Fitting a nanobody to a tetratricopeptide repeat protein

A tyrosine on a loop was the landmark of this site on a tetratricopeptide repeat protein from Paenibacillaceae. Its broad ring and polar tip offered a binder, here a nanobody, both a surface to lean on and a chance to hydrogen-bond. Every structure and outcome below was computed, and none was measured in an experiment.

The target sequence: MANDKQKKPLEEVKKLHAKGVDGDKKAAKNANEKLAKLREAEPSDALIEAYYGSSLALLARDAAKPLEKADKAQEGLDALNRAVKLDPGHKEIRLLRANVCVRLPESYFQCSRTAIEDFTFLLDRYKENSSYLSHKQVSEILRQLSTAYQNAGNPAEASAVLQRLAQHKSAKK

The starting nanobody: DVQLQESGGGLVQAGGSLRLSCAASGSTLSDYASGWWRQAPGKEREFVARILGNRNIVLADSVKGRFTISIDSAENTLALQMNRLKPEDTAVYYCFAFEDYEYWGQGTQVTVSS

The tyrosine was the target's Tyr108, in a loop running from Pro105 to Gln110. Beside it lay a helical surface carrying Pro66, Leu67, Ala70, Asp71 and Gln74. The nanobody met this site with its three binding loops, CDR1 to CDR3, and part of its framework. Its residues are numbered sequentially, without an antibody scheme. Each mutant was made from the running best and compared with it.

Mutant 1. The binder's arginine 50, in CDR2, was changed to tyrosine. The arginine had rested against the target's Tyr108 and hydrogen-bonded to that residue's backbone and to Gln74. With tyrosine in its place, predicted affinity fell sharply, and the starting design stayed. No reliable bound arrangement emerged, so there were no new contacts to inspect. A rigid ring may have been too bulky for a space that flexible arginine could thread through.

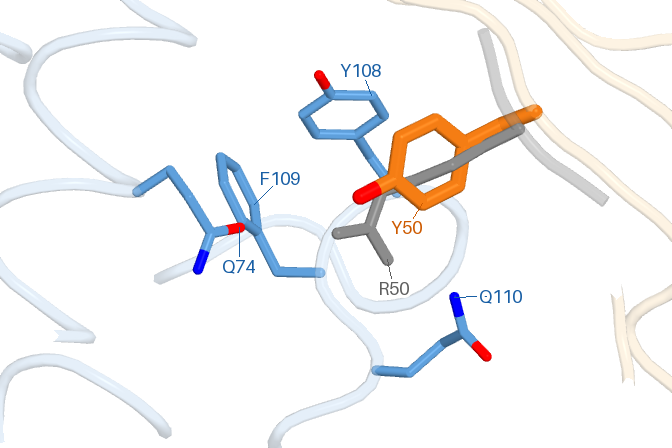
Arginine 50 to tyrosine, with the old side chain in gray, the new one in orange, and the target's Gln74, Tyr108, Phe109 and Gln110 in blue. The close-ups each come from a single predicted structure, whose polar contacts are dashed; the text goes by what most predictions agree on, which may be fewer bonds.

Mutant 2. The binder's leucine 52, which lay against Leu67 and Ala70 on the target's helix, became proline. This CDR2 mutation weakened predicted binding and was dropped. The nanobody could no longer be placed with confidence. Proline has less reach than leucine and restricts the backbone, so it may have both removed a hydrophobic contact and bent the loop.

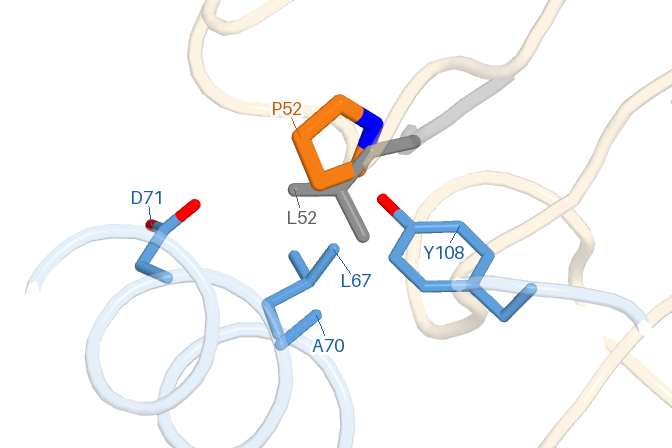
Leucine 52 to proline, with the target's Leu67, Ala70, Asp71 and Tyr108.

Mutant 3. Next door in CDR2, glycine 53 was mutated to alanine. The glycine had only grazed the target's Leu67. Computed binding, given the added methyl group, dropped, and glycine stayed. The position of the binder became uncertain. Glycine can take backbone angles that strain other residues, and this turn may have needed that freedom.

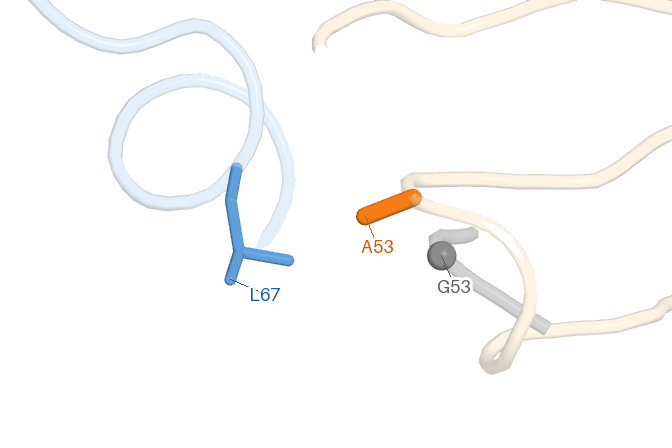
Glycine 53 to alanine, with the target's Leu67.

Mutant 4. Isoleucine 51 in CDR2, which made only glancing contact with the target's Tyr108, became tryptophan. According to the structural model, the mutation decreased binding, so it was set aside. There was no trustworthy complex to explain why. This position usually points into the body of a nanobody, where so large a ring could have disturbed the support for CDR2.

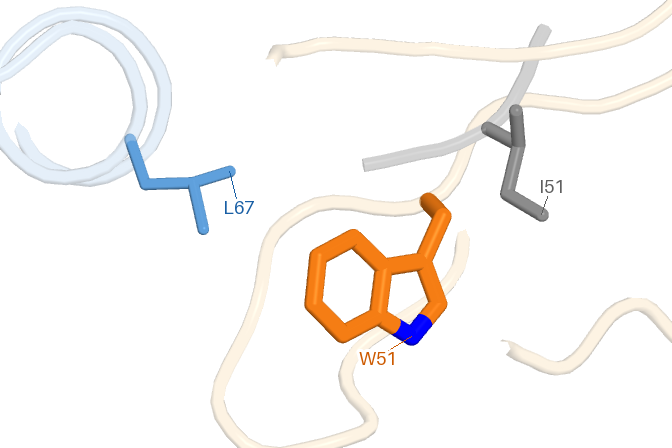
Isoleucine 51 to tryptophan, with the target's Leu67.

Mutant 5. In CDR1, tyrosine 32 was changed to valine. Despite its size, the tyrosine had merely brushed the target's Pro66 and Leu67. The mutation rendered the modelled binder stickier, and this became the running best. Val32 settled against Pro66, while the binder's Leu52 gained contact with the target's Tyr108, and its Glu102 with the target's Ser107. A compact hydrophobic side chain probably suited the proline ring and let the rest of the interface sit closer.

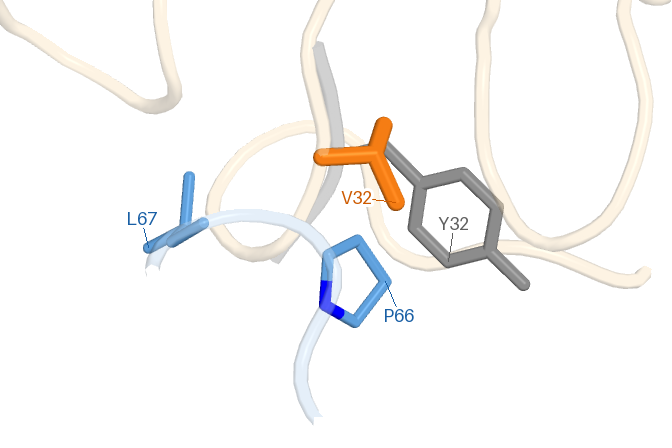
Tyrosine 32 to valine, with the target's Pro66 and Leu67.

Mutant 6. Phenylalanine 96 in CDR3, which pressed on the target's Ser107 and Tyr108, became tryptophan. In the predictions, this mutant underperformed the running best by a wide margin and was discarded. It had no convincing placement on the target. Both side chains are aromatic, so the likely trouble was fitting a double ring into a space suited to a single one.

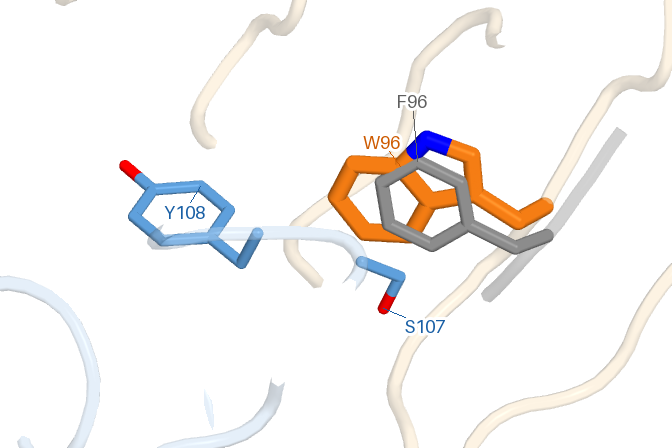
Phenylalanine 96 to tryptophan, with the target's Ser107 and Tyr108.

Mutant 7. Three binder mutations came together: valine 58 to isoleucine, phenylalanine 98 to leucine and glutamate 99 to aspartate. Val58 had made no lasting contact, Phe98 had leaned on the target's Pro105, and Glu99 on its Pro66. When the binder carried all three, its expected affinity rose, making this the running best. Ile58 still had no regular partner, Leu98 kept hold of Pro105, and Asp99 scarcely reached Pro66. The binder's Glu102 lost its contact with Pro105 and its hydrogen bonds to the target's backbone at Glu106 and Ser107. These contacts did not explain the gain, and no single mutation could be credited.

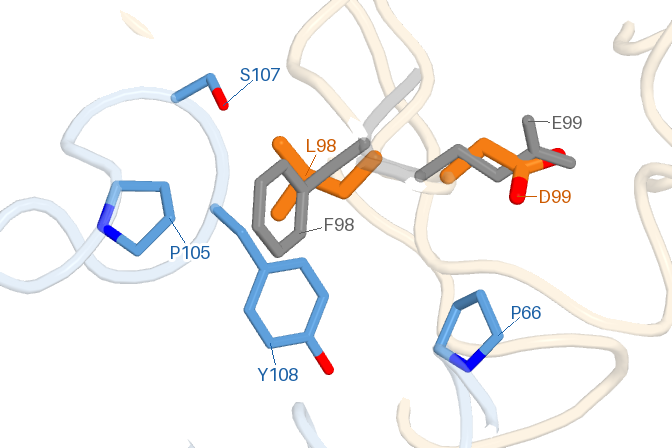
Phenylalanine 98 to leucine and glutamate 99 to aspartate, with the target's Pro66, Pro105, Ser107 and Tyr108.

Mutant 8. Alanine 33 in CDR1, which sat against the target's Tyr108, became methionine. The longer side chain greatly weakened modelled binding and was not kept. Met33 touched Tyr108 and also reached the target's Ala70, but its neighbours were rearranged. The binder's Val32 lost Pro66, and its Leu52 traded Ala70 and Tyr108 for that proline. Methionine seemed to win its extra contact by crowding out better ones.

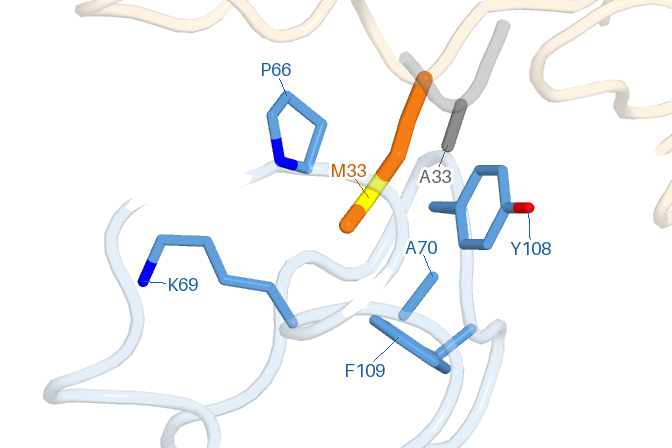
Alanine 33 to methionine, with the target's Pro66, Lys69, Ala70, Tyr108 and Phe109.

Mutant 9. Isoleucine 57, a CDR2 residue with no persistent hold on the target, was changed to proline. Predicted binding rose with this mutation, and it joined the running best. Pro57 had no regular target contact either, and the binder's Arg50 lost a hydrogen bond to the target's Tyr108, though it kept the one to that residue's backbone. The contacts offered no reason for the improvement. Proline may have stiffened the end of CDR2 in a useful shape.

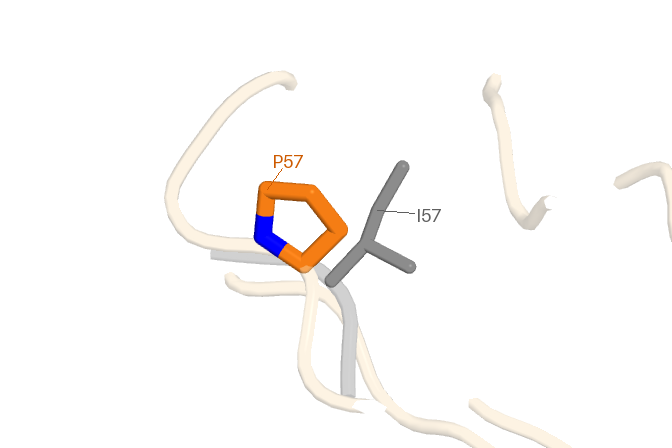
Isoleucine 57 to proline, with no target residue near enough to be drawn.

Mutant 10. The binder's arginine 55, which formed a salt bridge with the target's Asp71, became lysine. According to the model, this left binding about the same, and the running best kept its arginine. Lys55 preserved the positive charge but found no stable partner. The bridge apparently added little at this stage, as can happen when water competes for both charges.

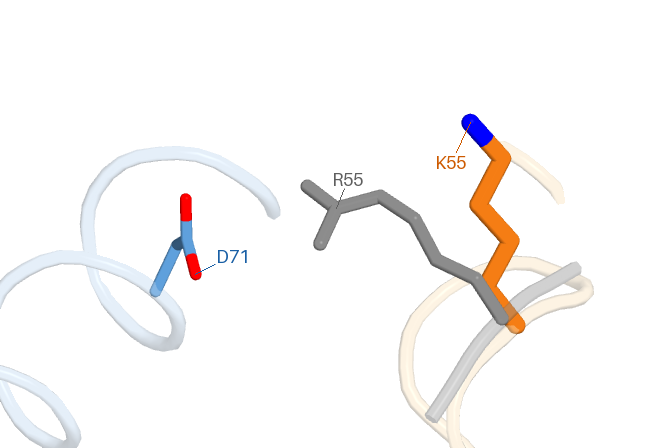
Arginine 55 to lysine, with the target's Asp71.

Mutant 11. The binder's alanine 33, still resting on the target's Tyr108, was mutated to valine. This made the binder less sticky in the prediction, and alanine stayed. Val33 kept the tyrosine contact, but the binder's Arg50 lost its hydrogen bond to the target's Gln74. Taken with the methionine result, this suggested there was little room here for more than a methyl group.

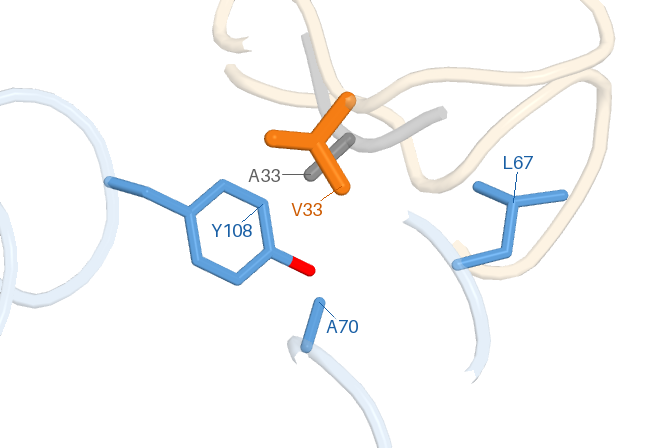
Alanine 33 to valine, with the target's Leu67, Ala70 and Tyr108.

Mutant 12. Aspartate 31 in CDR1, which lightly touched the target's Pro66 and Leu67, became leucine. Set against the running best, the mutant was predicted to perform far worse, and it was dropped. Leu31 made no consistent contact, and the whole binder shifted. Its Arg50 now met the target's Phe109, and its Leu52 and Arg55 met Gln74. Meanwhile its Val32, Ala33 and Trp37 came away from the target's Pro66, Tyr108 and Glu106, respectively. The small, charged aspartate may have helped keep CDR1 in register at the edge of the site.

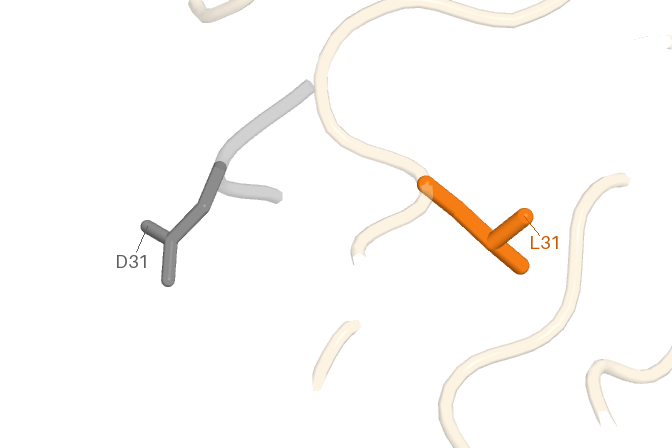
Aspartate 31 to leucine, with the old binder laid onto the new pose and no target residue near enough to be drawn.

Mutant 13. The binder's phenylalanine 96, lying against the target's Ser107 and Tyr108, was changed to tyrosine. Once the binder carried that extra hydroxyl, its computed affinity fell, so phenylalanine remained. Tyr96 kept both contacts and even added a hydrogen bond to the backbone of Ser107, so the contacts alone did not account for the loss. Burying a polar group in a tight space may have cost more than the bond repaid.

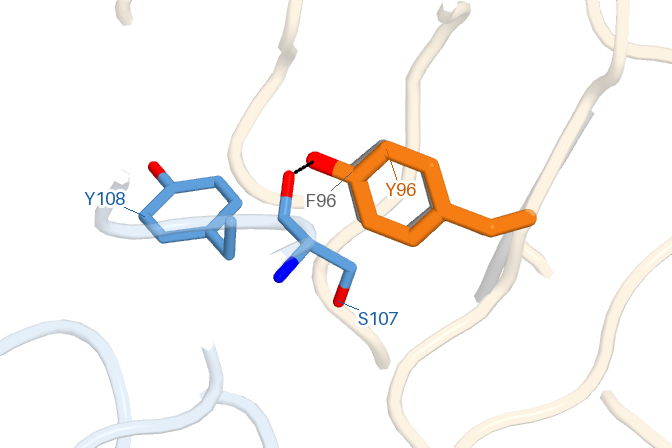
Phenylalanine 96 to tyrosine, with the target's Ser107 and Tyr108.

Mutant 14. The binder's arginine 50 was changed to glycine. The arginine had still been touching the target's Tyr108 and hydrogen-bonding to its backbone and to Gln74. Removing the side chain strengthened predicted binding, giving a new running best. Gly50 hardly touched Tyr108, but the binder's Ile58 now lay against it, and its Arg55 gained contact with Gln74 and a hydrogen bond to the backbone of the target's Asp71. In exchange, the binder's Val32, Trp37 and Leu52 let go of Pro66, Gln110 and Leu67, respectively. Glycine probably made room for Tyr108 to nestle among hydrophobic neighbours, which would also fit the poor showing of a bulky tyrosine at position 50.

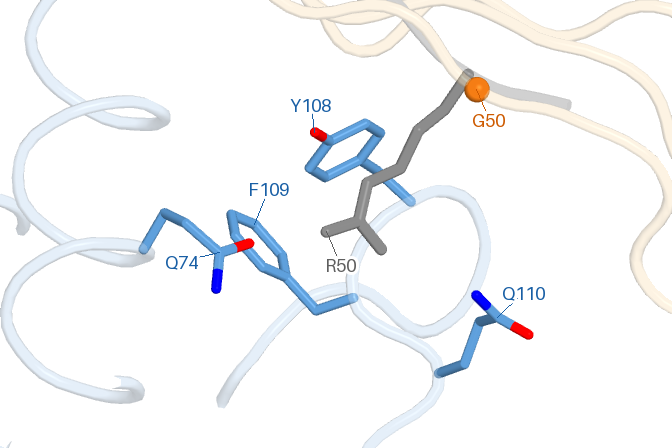
Arginine 50 to glycine, with the target's Gln74, Tyr108, Phe109 and Gln110.

Mutant 15. Phenylalanine 96 in the binder, still covering the target's Ser107 and Tyr108, became methionine. Modelled binding dropped with this mutation, and the running best stood. Met96 touched the same residues, and the binder's Trp37 regained the target's Gln110. However, the binder's Glu102, which had by now recovered its contact with the target's Pro105 and its backbone hydrogen bonds with Glu106 and Ser107, lost them again. A flexible chain may have braced this loop less well than a flat ring.

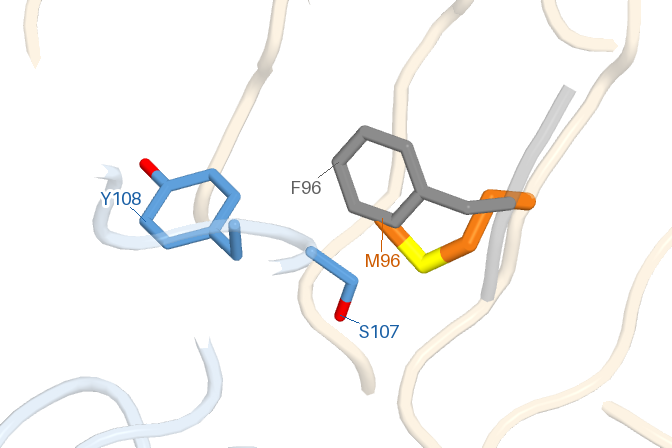
Phenylalanine 96 to methionine, with the target's Ser107 and Tyr108.

The best design overall was mutant 14, which was predicted to be far better than the start and had a confidently modelled interface. It carried tyrosine 32 to valine, arginine 50 to glycine, isoleucine 57 to proline, valine 58 to isoleucine, phenylalanine 98 to leucine and glutamate 99 to aspartate.

Its sequence: DVQLQESGGGLVQAGGSLRLSCAASGSTLSDVASGWWRQAPGKEREFVAGILGNRNPILADSVKGRFTISIDSAENTLALQMNRLKPEDTAVYYCFALDDYEYWGQGTQVTVSS

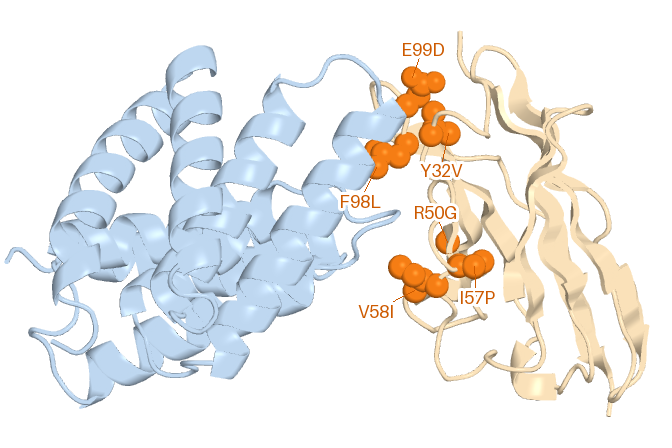
The whole final complex, with the target in pale blue, the binder in pale orange and the side chains that differ from the start as orange spheres.

Above all, the predictions favored a hydrophobic cradle with enough room for the target's Tyr108. The binder lined it with Ala33, Leu52, Ile58 and Phe96, and left space with glycine at 50. Along the rest of that target loop, the binder's Leu98 covered Pro105, its Trp37 and Glu102 hydrogen-bonded to the backbone, its Trp104 touched Ser107 and its Phe47 touched Gln110. On the helix, the binder's Leu52 met Ala70, its Arg55 paired with Asp71, and its Asp31 made a backbone-to-backbone hydrogen bond with Leu67, although lysine had served about as well at 55 when tried. The predictions also favored a compact valine at binder position 32 and proline at 57, neither in close contact with the target in the end.

They disfavored anything tried that was larger than alanine at binder position 33, bulky rings at 50 and 51, proline at 52, alanine at 53 and leucine at 31. At 96, phenylalanine beat larger, more polar and more flexible alternatives. Against this target, a side chain that left room for its neighbours often did better in the models than one that added a contact of its own.